Target, an ArsR/SmtB family metalloregulatory transcription factor from Rubrobacter: MRPMHGTRRTRPAEAGPADAHIAPEIREASELLKVLGDLTRMRLLCALLREGELSVGGLQAALGMSQSAVSHQLRVLRDARLVGFERSGKTVRYSLADDHVRDLLRVVLEHARHD

Starting antibody Fv, with VH and VL each numbered sequentially: VH: EVQLVESGGGLVQPGGSLRLSCAASGFTLNNNIINWVRQAPGKGLEWVGEIFIFLDESTTHYAESVKGRFTISRDDSKNSLYLQMNSLKTEDTAVYYCARQGLLIDPSEPSNPDGDPWGQGTTVTVSS VL: DIVMTQTPLSLSVTPGQPASISCKSSQSLLDDDGKTYLNWVLQKPGQSPQRLIYEVSNRASGVPDRFSGSGSGTDFTLKISRVEAEDVGVYYCMQSLKPMTFGQGTKLEIK

Predicted complex (target, then binder):
């Protein structure tokens, strides 16, 4: 436990020049990595990596999750531009947003393997 | 009850512009596909475009005959859609309908027998 | 675009007799959700279009059971077992798998 006593001061928003000097790409990358840092969202993204495209029902089956739980995660992932969707009949199918997302997932998974 | 009502039709000269409205009642726009379909005098039904609304985002698609001239937009505060028609041509003369296709969140559920209404239409006449 | 081809384009029927309308699509309307997105729409004289049949064979609310739809894949049929005077109008097949496309319409008249 350290930050509580060693730090200079705890806190207000220092409407800081510090925030003004952060390149927008770094802030956005930080927020993206926070989204990826969730096991449920990683399982969902890996299902899309394996299958290419899935409906909400397909994701429910692959993950053993309720429809509302899958839909909630899809909204978070879409807001982060990690997934896209297309209409099919009256239903919606999800996929990874682009090749950057596919490559990112593959690199992360490859790094996590021991072999 | 689920209803759609078109308005804003009228007489306009070639090259002019007109904005049609499609007001929805009995449902909210999110999680629906709303289509614009037209019928020229004495002719059949012709699809004009759609707005696909899901998880509060929307995408649009248009028939080639209107692409670049017509734009569909939404106003959630009025629960309405608009068809902005620019660079109008005489062949755009028609009755314009909006029609809903409800999305199925669970594709295993049966479709609603009452669920996909058409409006009554609004007439656009493009004439010099 | 999915092209919808409808035959005949005009049909004149004695009251009480059956009528049949054929519709072919340029590609399968079966989706991987197990549903086939073929619809029939009726436009009575002076009225807006109204949905008659959805998903090949399901009647919309209020549609009499003398109307039946059948078919699969790319070939579909609408049948009226006993035509009545109120059935006059133009019948369209319409696919909703992709952005909507319509057949040319079949005008049904009573002779």
């Amino acid at each position: 436990m350290r930050p509580m006593h060693g730090t200079r001061r705890t806190r207000p928003a220092e409407a800081g020049p510090a925030d003004a000097h952060i390149a927008p790409e770094i802030r956005e990358a930080s927020e993206l990595l926070k989204v990826l840092g969730d096991l449920t969202r990683m399982r969902l993204l890996c299902a899309l990596l394996r299958e290419g495209e899935l409906s909400v029902g397909g994701l429910q089956a692959a993950l053993g999750m309720s429809q509302s739980a899958v839909s909630h995660q899809l909204r978070v992932l879409r807001d982060a531009r990690l997934v896209g969707f297309e209409r099919s009949g009256k239903t919606v199918r999800y996929s990874l947003a682009d090749d950057h997302v596919r490559d990112l997932l593959r690199v992360v998974l490859e790094h996590a393997r021991h072999d | 009850e689920v209803q759609l009502v078109e308005s804003g039709g009228g007489l306009v000269q070639p090259g002019g512009s007109l904005r049609l409205s499609c007001a929805a009642s009995g449902f909210t726009l999110n999680n629906n596909i709303i289509n614009w379909v037209r019928q020229a005098p004495g002719k059949g039904l012709e699809w004009v475009g759609e707005i696909f609304i899901f998880l509060d985002e929307s995408t649009t698609h248009y028939a080639e005959s209107v692409k670049g001239r017509f734009t569909i937009s939404r106003d959630d505060s009025k629960n309405s859609l608009y068809l902005q028609m620019n660079s109008l041509k005489t062949e755009d003369t028609a009755v314009y309908y909006c029609a809903r296709q409800g999305l199925l969140i669970d594709p295993s559920e049966p479709s609603n027998p009452d669920g996909d209404p058409w409006g009554q239409g609004t007439t656009v006449t493009v004439s010099s | 675009d999915i092209v919808m081809t409808q035959t005949p384009l005009s049909l004149s029927v004695t009251p009480g007799q059956p009528a049949s309308i054929s519709c072919k699509s340029s590609q399968s309307l079966l989706d991987d959700d197990g549903k086939t997105y073929l619809n029939w729409v009726l436009q009575k004289p002076g009225q807006s279009p109204q949905r008659l049949i959805y998903e090949v064979s399901n009647r919309a609310s209020g549609v009499p059971d003398r109307f039946s739809g059948s078919g699969s894949g790319t070939d579909f049929t609408l049948k009226i077992s006993r035509v009545e005077a109120e059935d006059v109008g133009v019948y369209y097949c319409m696919q909703s798998l992709k952005p909507m496309t319509f057949g040319q319409g079949t005008k049904l008249e009573i002779k």

All structures and binding outcomes here are computer predictions, not measurements.

## Round 1: VH 56

The starting design has no reliable pose, so the contacts of VH Asp56, in CDR-H2, are unknown. What does VH Asp56Tyr do?

Result: Predicted binding is about the same, and the pose remains uncertain. The start stays as the working design.

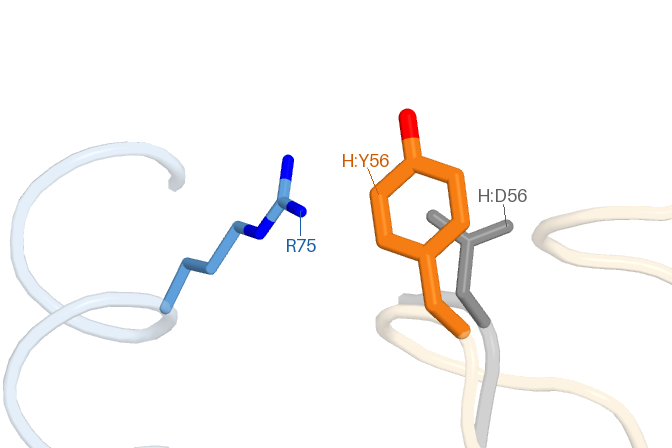
VH Asp56Tyr near target Arg75, with the old side chain gray, the new one orange and the target blue. Here and below, any dashes link polar atoms that lie close in one sampled model; the text counts only contacts that most of the models share.

## Round 2: VH 56

Does a larger ring, VH Asp56Trp, make a difference?

Result: The ranking hardly moves and no dependable pose emerges, so VH Asp56 stays.

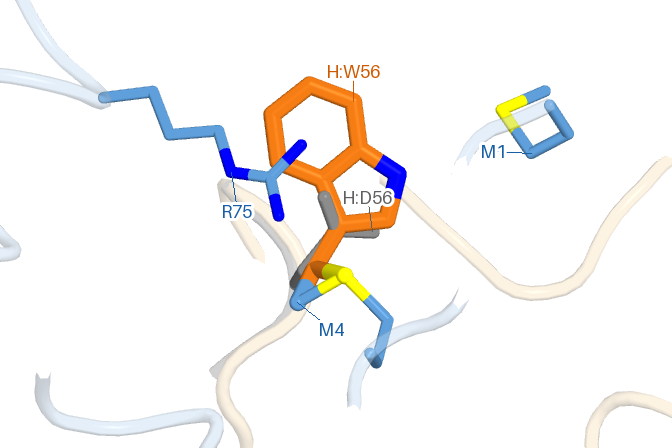
VH Asp56Trp with target Met1, Met4 and Arg75, the old binder overlaid on the new pose.

## Round 3: VH 52

VH Phe52, also in CDR-H2, has no assignable contacts either. How does VH Phe52Leu fare?

Result: Computed binding goes up sharply, and this becomes the working design. A defined pose appears, with the leucine against target Phe85 and Arg87. A smaller hydrophobic side chain probably fits this strand better than a rigid ring.

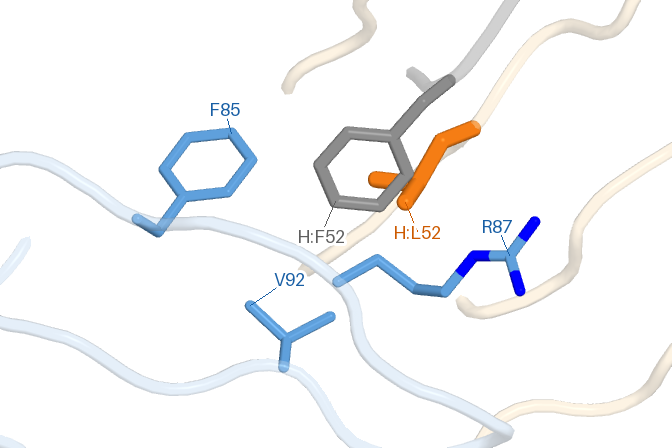
VH Phe52Leu with target Phe85, Arg87 and Val92.

## Round 4: VH 52 and 103

VH Leu52 rests on target Phe85 and Arg87, and VH Leu103, in CDR-H3, on target Lys90 and Val92. What follows from VH Leu52Asp with VH Leu103Tyr?

Result: Predicted binding is far weaker, and both leucines stay. The pose becomes unreliable. Burying a charge or crowding in a ring could each be responsible.

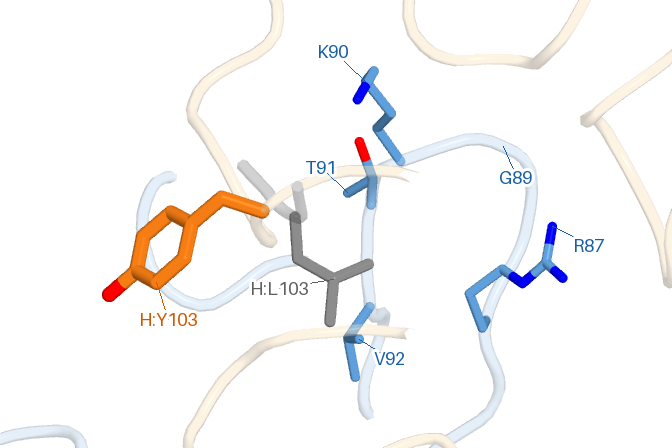
VH Leu103Tyr overlaid on the earlier pose, with target Arg87, Lys90 and Val92.

## Round 5: VH 57 and 105

VH Glu57 forms salt bridges with target Arg75 and Arg78, while VH Ile105 touches target Val56 and Gln67. What about VH Glu57Asp with VH Ile105Leu?

Result: The pair ranks about level and is not kept. The shorter acid reaches target Arg78 and Phe85 but not Arg75, and the leucine loses target Val56. New contacts, including a salt bridge from VL Asp32 to target Arg93, may offset the losses.

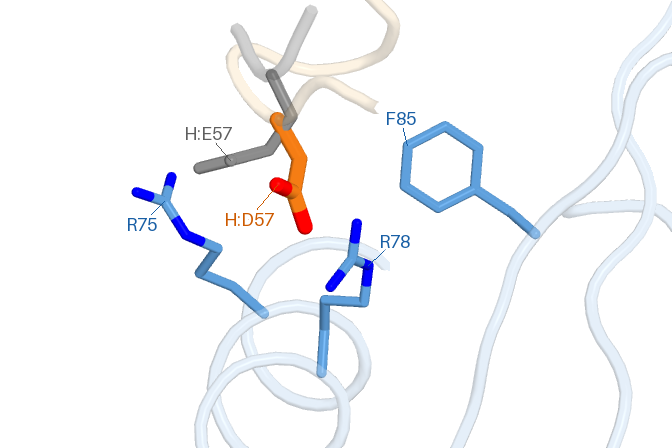
VH Glu57Asp with target Arg75, Arg78 and Phe85.

## Round 6: VH 54

In CDR-H2, VH Phe54 lies against target Val56, Val92 and Tyr94. How does VH Phe54Leu compare?

Result: It is predicted to bind more weakly and is set aside. Leucine keeps target Val92 and Tyr94 and trades Val56 for Phe85, which alone does not explain the drop.

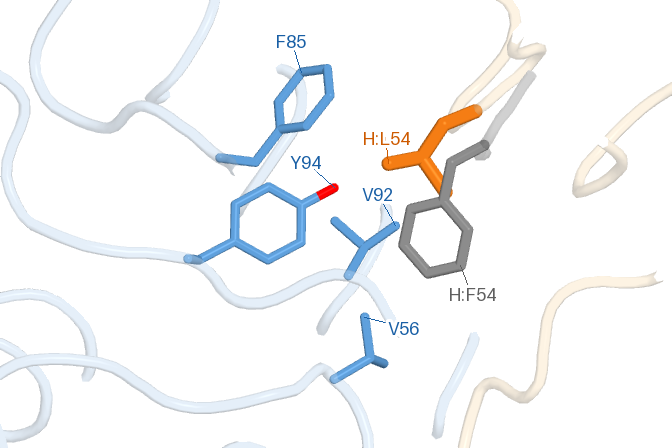
VH Phe54Leu with target Val56, Phe85, Val92 and Tyr94.

## Round 7: VL 37

VL Tyr37, in CDR-L1, sits against target Gly89 and Lys90 and hydrogen-bonds to the latter's backbone. What does VL Tyr37Gln change?

Result: Computed binding holds steady, and tyrosine stays. Glutamine touches only target Gly89, but its neighbours rearrange and may compensate: VL Asp33, for example, takes over the salt bridge to target Arg93 from VL Asp31.

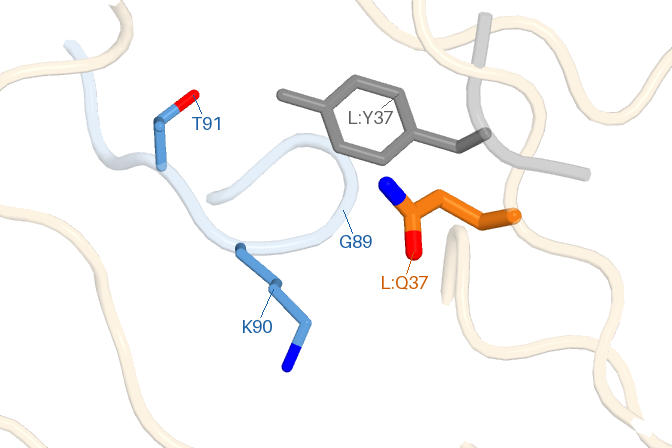
VL Tyr37Gln with target Gly89, Lys90 and Thr91.

## Round 8: VH 106

VH Asp106, in CDR-H3, makes no consistent target contact. Does VH Asp106Leu matter?

Result: The replacement is expected to hurt and is dropped. Leucine only grazes target Gly57 and Gln60, so it probably leaves hydrophobic surface exposed where aspartate suits the solvent.

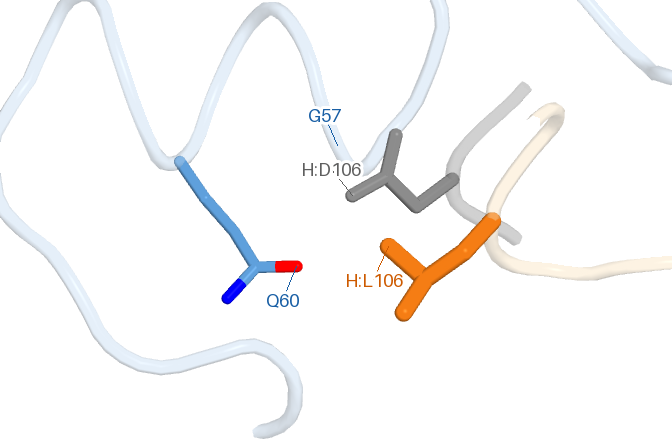
VH Asp106Leu with target Gly57 and Gln60.

## Round 9: VL 98

VL Lys98, in CDR-L3, just brushes target Arg87. What happens with VL Lys98Tyr?

Result: The variant ranks lower, so lysine stays. The tyrosine's backbone hydrogen-bonds to target Arg87, while VH Glu57 gains contact with target Phe85 and loses its salt bridge to Arg75. Round 5 tolerates losing that bridge, so the cause is unclear.

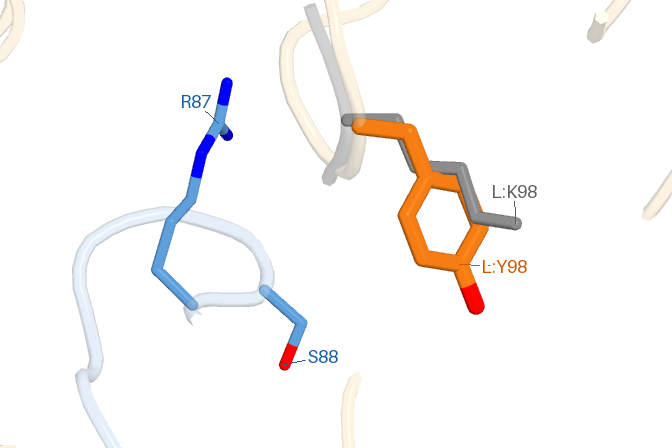
VL Lys98Tyr with target Arg87 and Ser88.

## Round 10: VH 102 and VL 32

The backbone of VH Gly102 hydrogen-bonds to target Lys90, and VL Asp32 lies near target Glu53. How do VH Gly102Glu and VL Asp32Ser fare together?

Result: Predicted binding is stronger, and both enter the working design. VH Glu102 keeps the backbone bond, and VL Ser32 hydrogen-bonds to target Arg93. Relieving repulsion between two acids is a plausible reason, though neither replacement is tested alone.

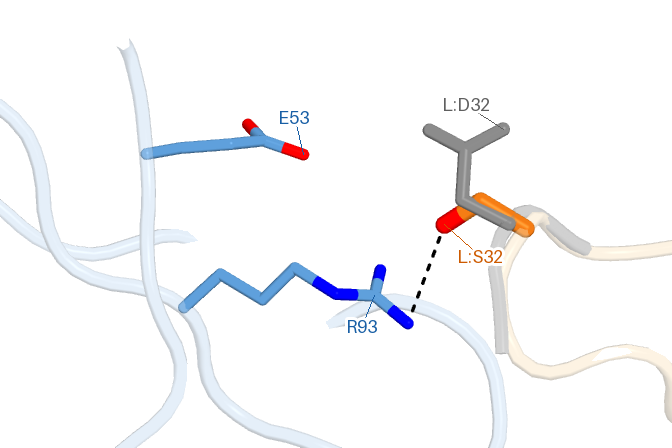
VL Asp32Ser with target Glu53 and Arg93.

## Round 11: VH 54 and VL 96

VH Phe54 covers target Val56, Val92 and Tyr94, and the backbone of VL Ser96 bonds to target Arg87. What comes of VH Phe54Pro with VL Ser96Asp?

Result: Computed binding goes down steeply, and neither is kept. There is no trustworthy pose to inspect. Proline may distort CDR-H2, or the added charge may fit poorly in CDR-L3.

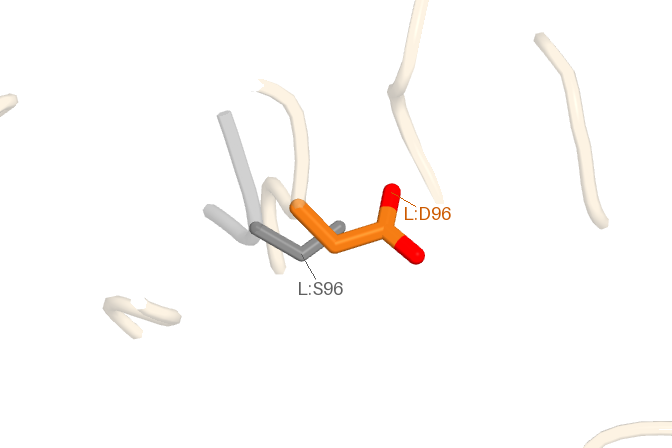
VL Ser96Asp, with no target residue near enough to draw.

## Round 12: VL 31 and 99

VL Asp31 hydrogen-bonds to target Ser88 and pairs with target Arg93, while VL Pro99 skims target Arg87. What do VL Asp31Leu and VL Pro99Ala do?

Result: The pair ranks lower and is discarded. Leucine touches target Ser88 but makes neither polar bond, the likelier cost. Alanine still skims target Arg87, though losing proline could also loosen its loop.

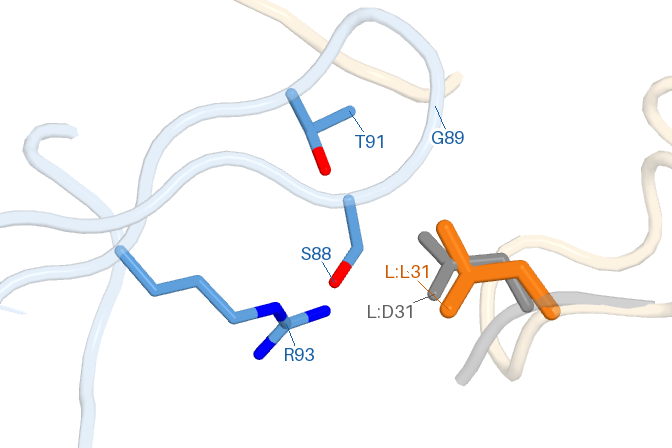
VL Asp31Leu with target Ser88, Gly89, Thr91 and Arg93.

## Round 13: VH 52

VH Leu52 now leans on target Arg87 alone. What does VH Leu52Phe do in this setting?

Result: Predicted binding is much weaker, so leucine stays. The ring reaches target Phe85, Arg87 and Val92, but VH Glu57 loses packing on target Arg75, and VL Leu97 its backbone bond to target Arg87. The bulk may push neighbours out of place.

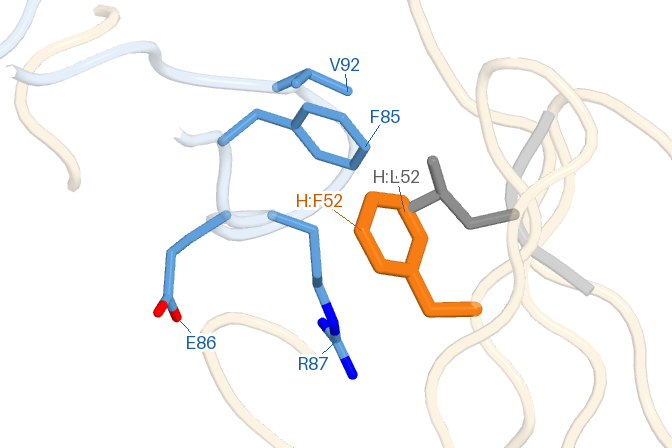
VH Leu52Phe with target Phe85, Glu86, Arg87 and Val92.

## Round 14: VH 52 and VL 31

VH Leu52 touches target Arg87, and VL Asp31 engages target Ser88 and Arg93. How about VH Leu52Glu with VL Asp31Glu?

Result: The variant ranks far lower and is not kept. VL Glu31 preserves both polar bonds, whereas VH Glu52 lies against target Arg87 without a salt bridge. An unpaired charge there is the likelier cause, though it is not isolated.

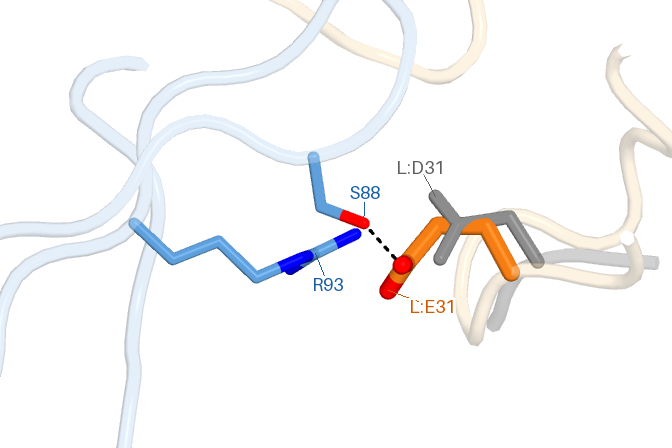
VL Asp31Glu with target Ser88 and Arg93.

## Round 15: VL 97

VL Leu97 bonds through its backbone to target Arg87 and Gly89. Does VL Leu97Asp shift the ranking?

Result: Predicted binding is essentially unchanged, and leucine stays. Both bonds persist, and aspartate adds one to the backbone of target Gly89. The main chain seems to do most of the work.

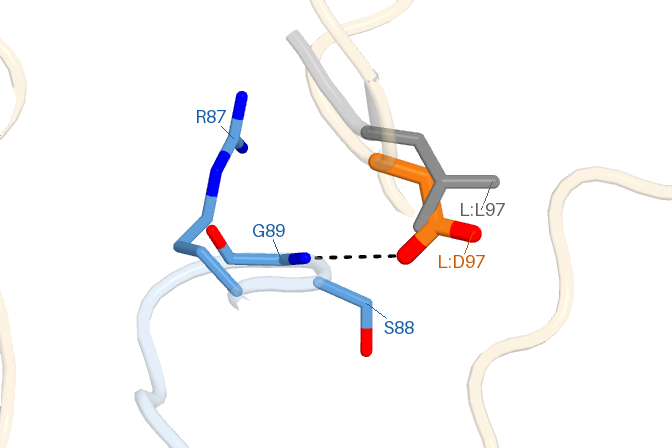
VL Leu97Asp with target Arg87, Ser88 and Gly89.

## Round 16: VH 104

VH Leu104, in CDR-H3, rests on target Lys90, and their backbones share a hydrogen bond. What does VH Leu104Gln do?

Result: Computed binding stays level, leaving the working design as it is. Glutamine keeps both contacts, suggesting that neither requires leucine.

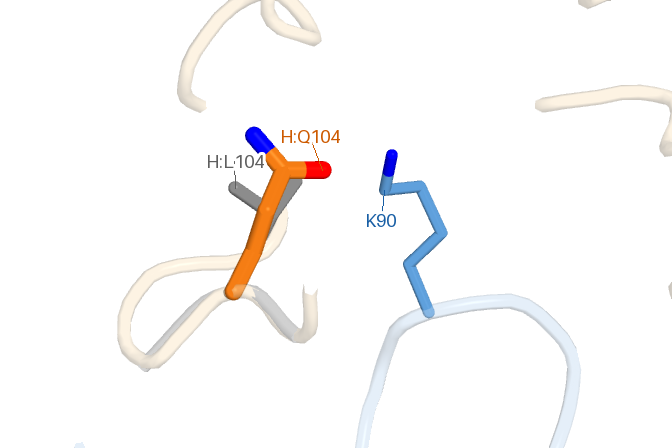
VH Leu104Gln with target Lys90.

## Round 17: VH 54

VH Phe54 still contacts target Val56, Val92 and Tyr94. How does VH Phe54Val compare?

Result: It is predicted to bind more tightly and is carried forward. Valine touches target Phe85, Val92 and Tyr94, just as leucine does in round 6, so these contacts cannot explain the opposite outcomes. Here, however, VH Leu55 also settles against target Leu74, Arg78 and Tyr94. Compact, beta-branched valine may make room for it, although the two rounds start from different designs.

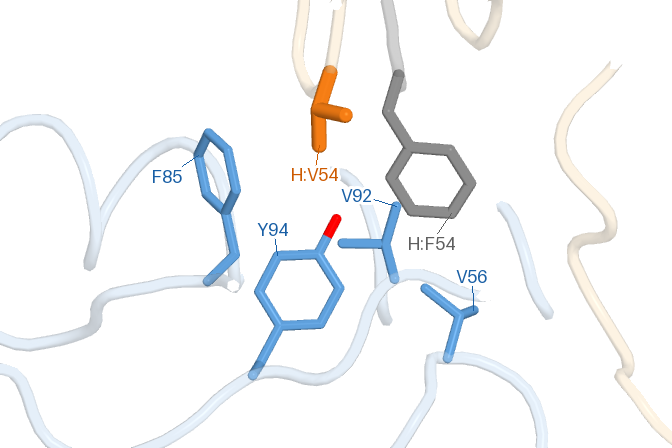
VH Phe54Val with target Val56, Phe85, Val92 and Tyr94.

## What the predictions favor

The best design ranks far above the start and carries VH Phe52Leu, VH Phe54Val, VH Gly102Glu and VL Asp32Ser: VH: EVQLVESGGGLVQPGGSLRLSCAASGFTLNNNIINWVRQAPGKGLEWVGEILIVLDESTTHYAESVKGRFTISRDDSKNSLYLQMNSLKTEDTAVYYCARQELLIDPSEPSNPDGDPWGQGTTVTVSS VL: DIVMTQTPLSLSVTPGQPASISCKSSQSLLDSDGKTYLNWVLQKPGQSPQRLIYEVSNRASGVPDRFSGSGSGTDFTLKISRVEAEDVGVYYCMQSLKPMTFGQGTKLEIK

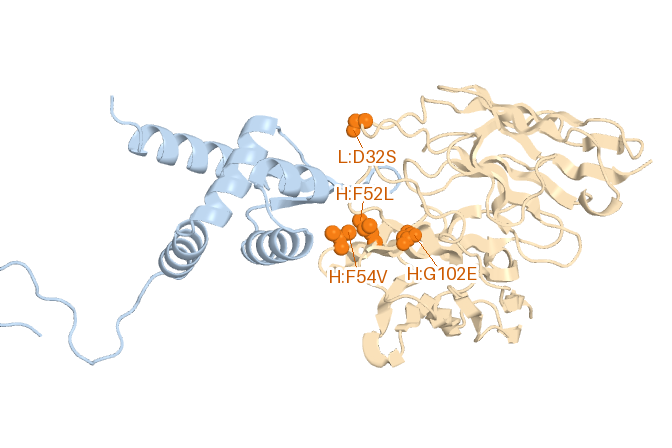
The final complex, with the target pale blue, the binder pale orange and side chains that differ from the start as orange spheres.

The predictions favor modest hydrophobic side chains against the target's strands: leucine at VH 52 on Arg87, valine at VH 54 on Phe85, Val92 and Tyr94, and leucine at VH 103 on Val92. VH Leu55 and VH Ile105 extend this packing onto the helices.

Acids meet the target's positive charges in the model. VH Glu50, Asp56, Glu57 and Asp116 pair with target Arg87, Arg75, Arg78 and Lys90 respectively, and VL Asp31 with target Arg93. Neutral serine at VL 32, together with glutamate at VH 102, is also favored. VL 97 and VH 104 bond through their backbones and tolerate the polar replacements tried.

The predictions argue against phenylalanine at VH 52, leucine at VH 54 or VH 106, and tyrosine at VL 98. Paired replacements also caution, less directly, against an acid at VH 52, proline at VH 54 alongside aspartate at VL 96, and removing the acid at VL 31.